A nanobody against the small subunit of exodeoxyribonuclease 7

The surface this nanobody covers is a largely helical face of the exodeoxyribonuclease 7 small subunit from a Clostridiaceae bacterium, together with a loop near its N-terminus. Glutamates and a few basic residues surround patches of leucine, isoleucine and alanine. The structures and binding effects described here are all computed, and none is measured.

Target sequence: MDSENYNELSYEEAVSELEAIIRKLENGQVGLEESLELYKNGTLLARICGDKLAEAERQIMILSKSADGNVSEQSFDVNDDEKVIQ

Starting nanobody: QVQLQESGGGLVQAGGSLRLSCAASGISLSIQPTAWYRQTPGKQRERIAIITVDGRANYVDSVKGRFTISRDDAKNTMYLQMNSLIPEDTAVYYCNLLDVTRSGYEDFWGRGTQVTVSS

Modelled complex:
Amino acid sequence: MDSENYNELSYEEAVSELEAIIRKLENGQVGLEESLELYKNGTLLARICGDKLAEAERQIMILSKSADGNVSEQSFDVNDDEKVIQ
Amino acid sequence: QVQLQESGGGLVQAGGSLRLSCAASGISLSIQPTAWYRQTPGKQRERIAIITVDGRANYVDSVKGRFTISRDDAKNTMYLQMNSLIPEDTAVYYCNLLDVTRSGYEDFWGRGTQVTVSS
């Protein structure tokens, strides 16, 4: 189902935009007013990135629980243990 | 009031080129990512090109290598250079801001500009 929020950024796009803001603030010769607007937008983008990452972590947690029948408290950062329950 | 106005469309033969313009008022294009979209009759609008606030571009595969998005911050205007046009590029083209705030103000659309590519 395609959402009507076609202006919405993907996680990768949001990270890319946040990086762009940071580069512009670090390297650009922007005035105070533009810098404040960029900072405001960067703060909002950081929240968007965090929200999308949290949702992805929830999906990974659900899949991890379904796949091996155990609950992982460390999200998907599981040691490589070639030992598949056989 | 944030307003975006598209221009530069027209009728062109396949293989030809057009440059579209998106003039903005009420907001600076240098502080928000912006994009070009297109819509053919009966289909949903699709985003085809994005430009970041520091000027980096990304494209969908169908236009990559043929279209170039750019921005002139002094004129507060974004452009889409379209080369090697094919009939499948026939559409109404729109510009808009990307939704960085989830406020919904990026839902305002202009009339767009018609591009028609004849075979």

Residues are numbered sequentially along each chain, without an antibody numbering scheme. Each round edits the working design, the best so far, and is compared with it.

The first round changes Ile31 to Gln in CDR1. The model suggests that this leaves affinity for the target far lower than before. Ile31 rests against the target's Glu34, Glu37 and Leu38, and its backbone hydrogen-bonds to Asn41. With glutamine, no reliable binding arrangement emerges. A longer, flexible amide probably fills this site less well than a compact, branched side chain.

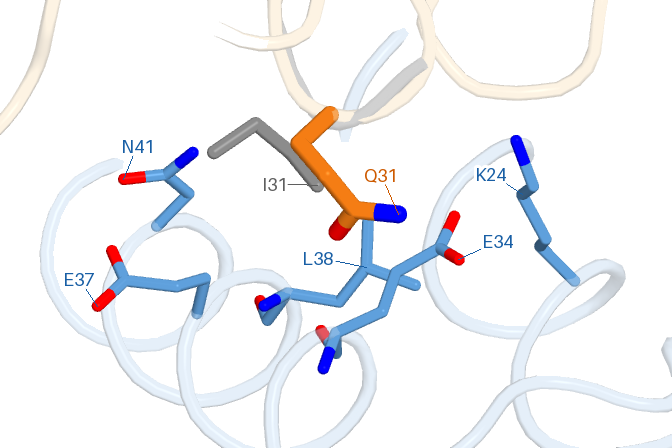
Ile31 to Gln, overlaid on the earlier pose near target Glu34, Glu37, Leu38 and Asn41, with the old side chain gray, the new one orange and target residues blue. Only one of the repeated predictions is pictured each time, with dashes for its possible hydrogen bonds; only those that persist from model to model count as bonds in the text.

Next, Thr52 goes to Ser in CDR2 and Arg102 to Glu in CDR3. Our model suggests that the pair enhances recognition of the target. Thr52 leans on the target's Glu17 and Ala20, whereas serine hydrogen-bonds to Glu17, perhaps because its hydroxyl turns more freely without the methyl group. Position 102 makes no lasting contact either way. Neither edit can be credited alone, and both enter the working design.

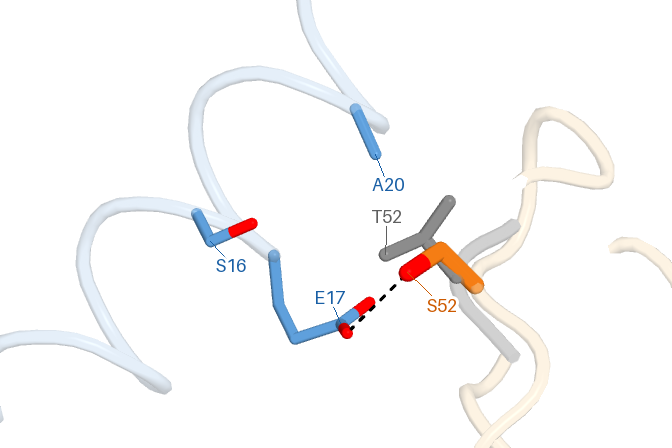
Thr52 to Ser, with target Ser16, Glu17 and Ala20.

Ser30 to Gly in CDR1 comes with Leu97 to Gln in CDR3. I'd call these edits neutral for predicted binding. Glycine keeps the backbone hydrogen bond to the target's Lys24 but lacks the hydroxyl that bonds to Glu34, while position 97 loses only a glancing contact with Asn7. New contacts from the binder's Val53 and Tyr105 may offset the losses. The working design stands.

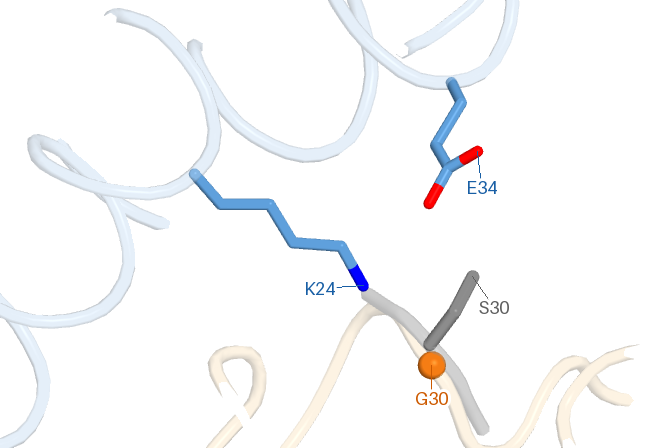
Ser30 to Gly, with target Lys24 and Glu34.

The following round takes Arg56 to Lys in CDR2. The model suggests that affinity stays about where it was. Arg56 lies against the target's Arg23, and lysine drifts out of steady contact. Lost packing and eased charge repulsion may cancel. Arginine is kept.

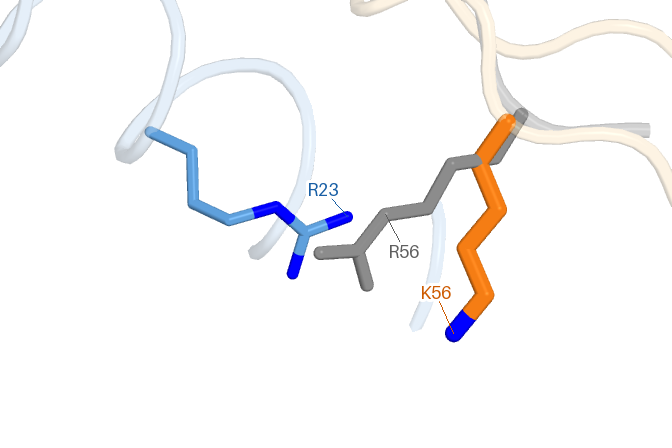
Arg56 to Lys, with target Arg23.

Ser30 to Ala is then paired with Ser52 to Glu. Our model suggests that together they severely hinder recognition. The serines bond to the target's Lys24 and Glu34, and to Glu17, respectively, but the variant cannot be placed with confidence. Since glycine was tolerated at 30, the likelier culprit is Glu52, which would bring a negative charge up to Glu17. Both edits are dropped.

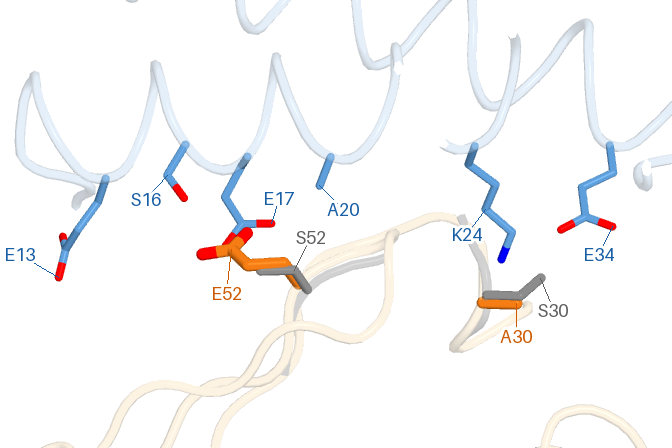
Ser52 to Glu and Ser30 to Ala, overlaid on the earlier pose near target Glu17, Lys24 and Glu34.

Ile31 to Phe arrives with Leu97 to Glu. I'd call the combination a loser for predicted binding. Phenylalanine meets the same target residues as isoleucine, and Glu97 holds no contact. The binder shifts, however, and its Ser30 and framework Tyr37 lose hydrogen bonds to Glu34 and Asn7. The ring may be too bulky, though the added charge could also matter. Neither edit is kept.

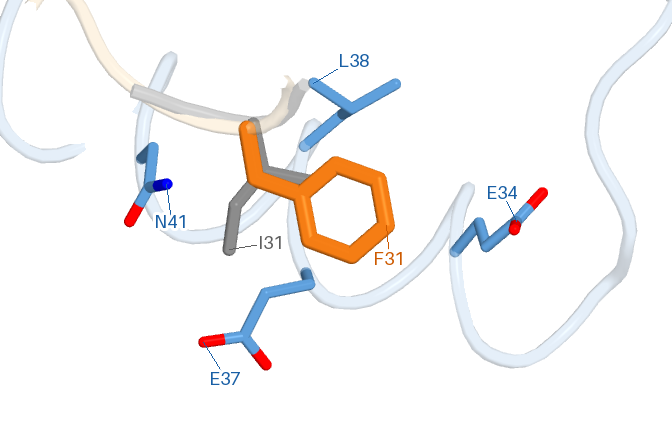
Ile31 to Phe, with target Glu34, Glu37, Leu38 and Asn41.

Another round changes Arg56 to Leu. The model suggests that this leaves affinity essentially unchanged. Leucine removes the like-charge pairing with the target's Arg23 but only grazes that residue. With arginine, lysine and leucine performing alike, this position seems to contribute little. The working design keeps arginine.

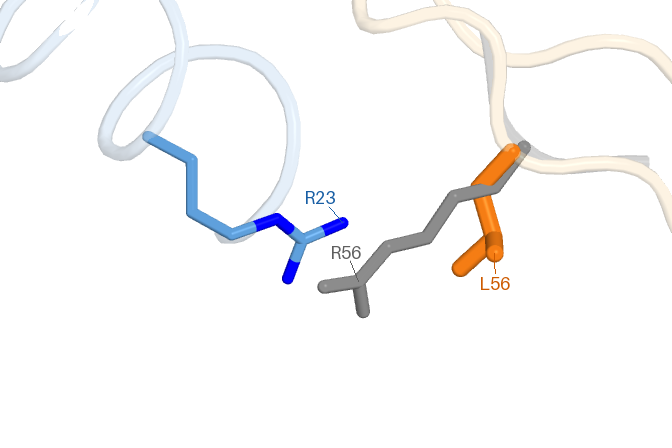
Arg56 to Leu, with target Arg23.

Ser30 to Lys, Ile31 to Trp and, in CDR3, Asp99 to Tyr are made together. Our model suggests that they hinder recognition. Lys30 gives up both of serine's hydrogen bonds and merely brushes the target's Glu34. Trp31 keeps isoleucine's partners, but the binder's Val53 loses its hold on Leu38 and its bond to Lys24, possibly through crowding. Tyr99 forfeits aspartate's hydrogen bonds to the target's Asn5 and Asn7. All three are set aside.

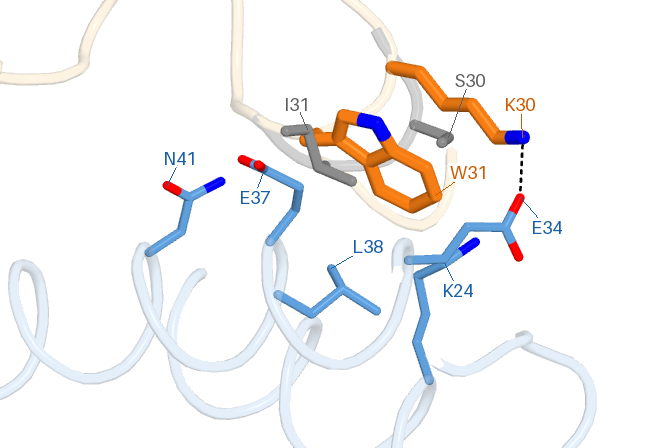
Ile31 to Trp and Ser30 to Lys, with target Lys24, Glu34, Glu37, Leu38 and Asn41.

Ile31 to Ser is combined with Val53 to Arg in CDR2 and Asp99 to Leu. I'd call this set a heavy loser for predicted binding, and no dependable pose is found. Val53 normally nestles among the target's Ala20, Ile21, Lys24 and Leu38, a mostly nonpolar site that arginine would probably suit poorly. Ser31 offers less surface for packing and Leu99 has no polar side chain, so blame cannot be assigned. The working design is unchanged.

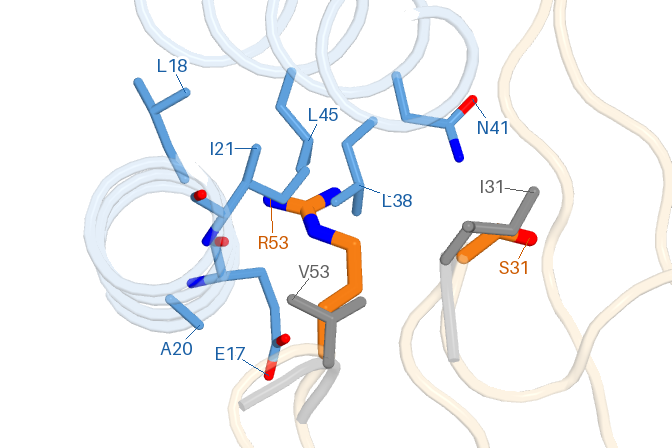
Val53 to Arg and Ile31 to Ser, overlaid on the earlier pose near target Ala20, Ile21, Leu38 and Asn41.

The next edits are Val53 to Ile, its neighbor Asp54 to Asn, and Asp99 to Tyr. The model suggests that they leave affinity lower than before. Ile53 still meets the target's Ile21 and Lys24 but no longer Ala20 or Leu38. Uncharged Asn54 loses the salt bridge to Arg23, and Tyr99 trades the target's loop for Leu44. The binder moves and its Ser30 loses both hydrogen bonds, perhaps because even one extra carbon at 53 disturbs the fit. None is retained.

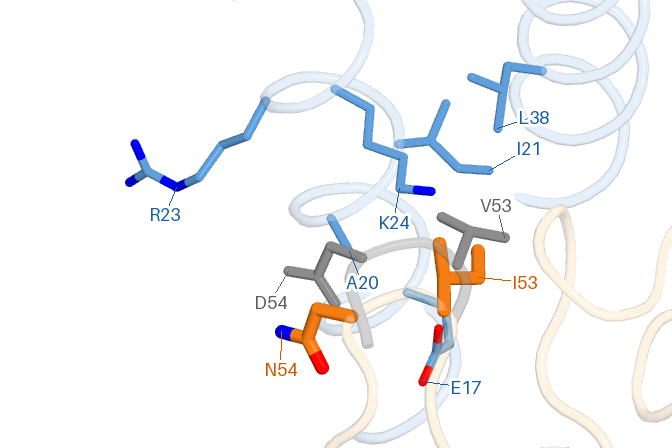
Val53 to Ile and Asp54 to Asn, with target Ala20, Ile21, Arg23, Lys24 and Leu38.

Gln32 goes to His in CDR1. Our model suggests that this enhances recognition. Both side chains only skim the target's Asn41, so local contacts do not explain the gain. Elsewhere, the binder's Val53 and Glu102 gain backbone hydrogen bonds to the target's Glu17 and Arg47, while other contacts lapse, including Val53's with Leu38. His32 joins the working design.

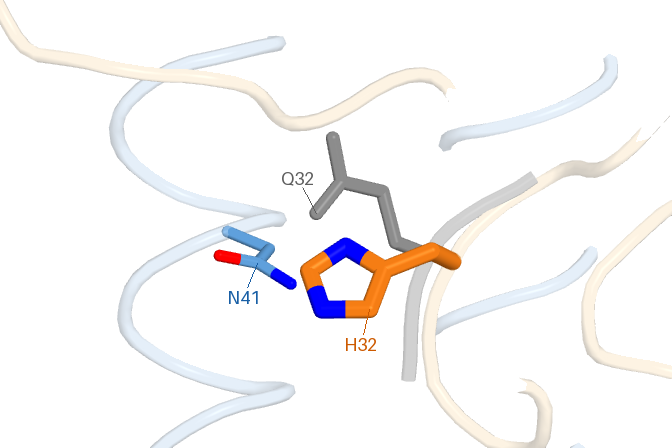
Gln32 to His, with target Asn41.

Ile31 to Asp and Asp54 to Ser come with Tyr105 to Val in CDR3. I'd call the trio a heavy loser for predicted binding, with no trustworthy pose. Asp31 would put a carboxylate beside the target's Glu34 and Glu37, and Ser54 cannot form the salt bridge to Arg23. Valine is probably too small to span Glu8, Leu9, Leu45 and Ile48 as tyrosine does. Any of these could matter, and all are discarded.

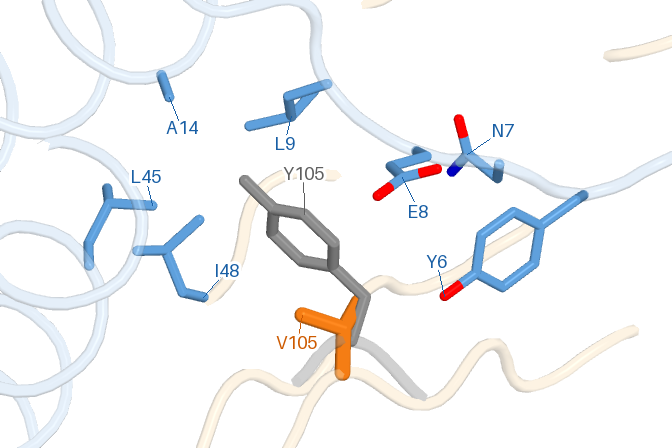
Tyr105 to Val, overlaid on the earlier pose near target Glu8, Leu9, Leu45 and Ile48.

Leu98 is changed to Ile in CDR3. The model suggests that affinity remains about the same. Isoleucine keeps the contact with the target's Leu9 and lets go of Asn7, while the binder's Val100 picks up Leu45. Either isomer seems to supply enough nonpolar surface, and leucine stays.

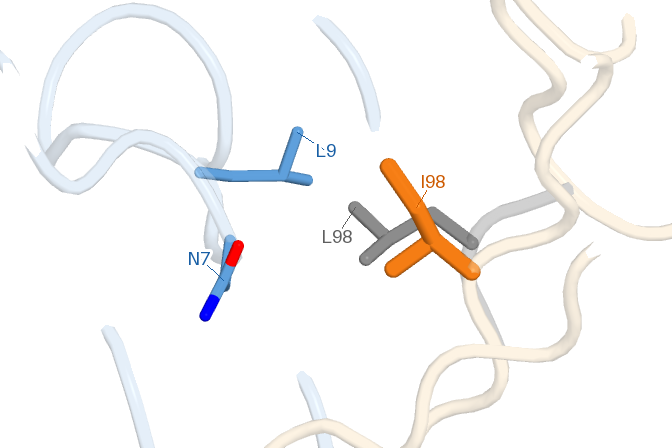
Leu98 to Ile, with target Asn7 and Leu9.

Ser30 to Gln and Pro33 to Arg, both in CDR1, accompany Ser52 to Asn. Our model suggests that they hinder recognition. Gln30 still bonds to the target's Lys24 and Glu34, and Arg33 adds Leu9 to proline's contact with Glu17. Yet Asn52 loses the hydrogen bond to Glu17, and the binder's Ile31 and Val53 lose backbone bonds to Asn41 and Glu17. Larger side chains may be holding the loops off the surface. The edits are not kept.

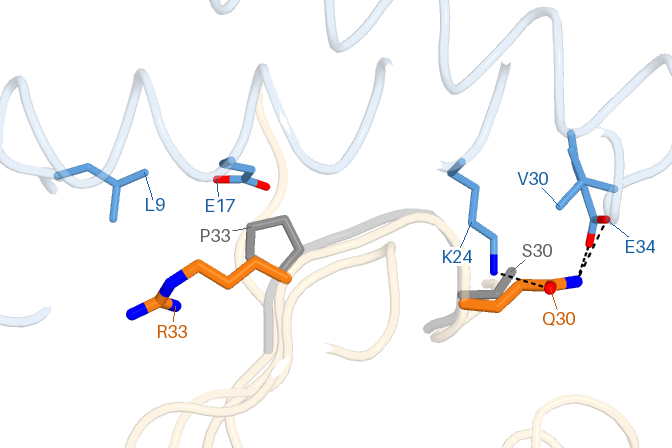
Ser30 to Gln and Pro33 to Arg, with target Leu9, Glu17, Lys24 and Glu34.

Tyr105 then goes to Arg. I'd call this a loser for predicted binding. Arginine keeps contact with the target's Glu8 but abandons Leu9, Leu45 and Ile48. Covering that nonpolar patch appears to be worth more than placing a positive charge near a glutamate. Tyrosine stays.

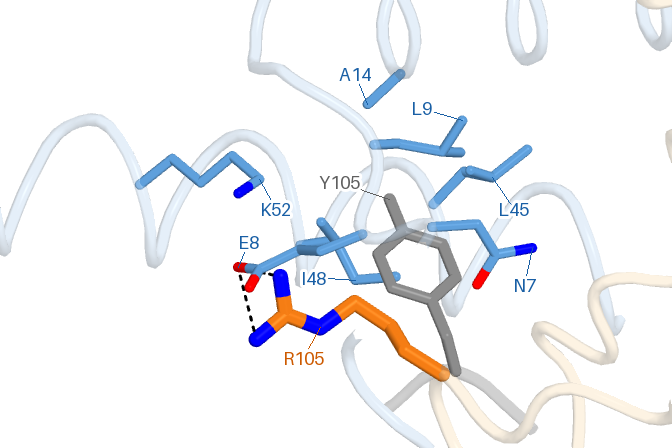
Tyr105 to Arg, with target Glu8, Leu9, Leu45 and Ile48.

Ile31 to Thr and Pro33 to Ala come with Asp107 to Asn in CDR3. The model suggests that they leave affinity higher than before. Threonine, branched at the beta carbon like isoleucine, keeps all that residue's contacts, and Ala33 still touches the target's Glu17. Asn107 loses one hydrogen bond to the target's Asn7 but keeps the one to its backbone. The binder's His32 now rests on Glu37 and bonds to Asn41, and Val53 regains Leu38. Smaller neighbors may let His32 settle closer, though no edit is isolated. All three are carried forward.

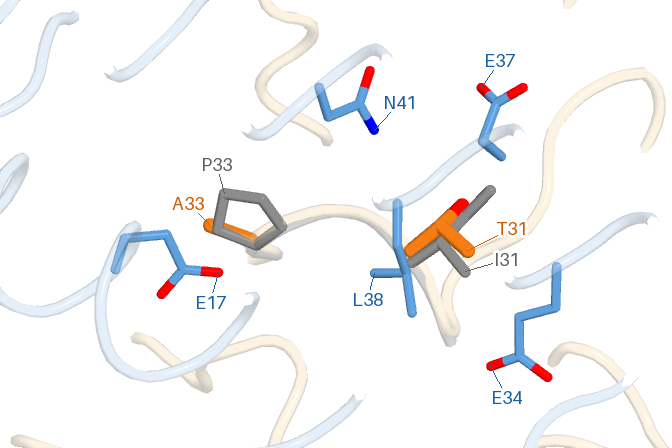
Ile31 to Thr and Pro33 to Ala, with target Glu17, Glu34, Glu37, Leu38 and Asn41.

This design, carrying Thr31, His32, Ala33, Ser52, Glu102 and Asn107, is the best overall. It is predicted to bind far better than the starting nanobody, with moderate confidence in its interface.

Final sequence: QVQLQESGGGLVQAGGSLRLSCAASGISLSTHATAWYRQTPGKQRERIAIISVDGRANYVDSVKGRFTISRDDAKNTMYLQMNSLIPEDTAVYYCNLLDVTESGYENFWGRGTQVTVSS

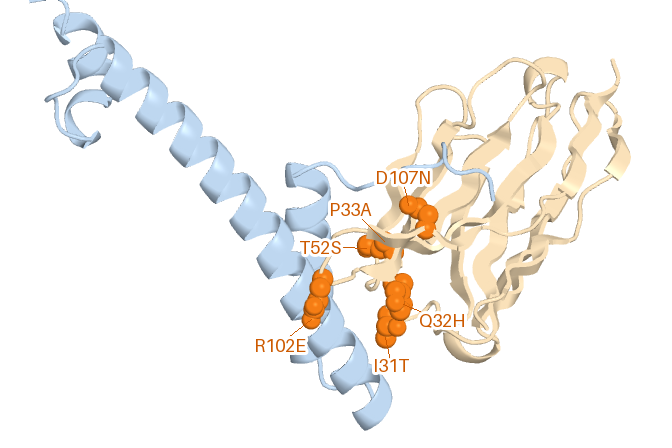
The final complex, with the target pale blue, the binder pale orange and side chains that differ from the start as orange spheres.

The predictions favor a binder with compact side chains against this target's helices. Position 31 suits a beta-branched residue, threonine or isoleucine, against Glu34, Glu37 and Leu38, with His32 bonding to Asn41. Val53 fits the site around Ile21, small residues at 30, 33 and 52 flank these anchors, and Asp54 pairs with Arg23. In CDR3, aromatic Tyr105 and aliphatic residues at 98 and 100 cover the target's Leu9, Leu44, Leu45 and Ile48, while Asn107 and framework Tyr37 hydrogen-bond to its Asn7. Position 56 is permissive. The predictions disfavor glutamine at 31 and arginine at 105. Less certainly, since these edits came in groups, they also disfavor bulk at 31 or 53, acids at 31 or 52, and replacing Asp54 or Asp99.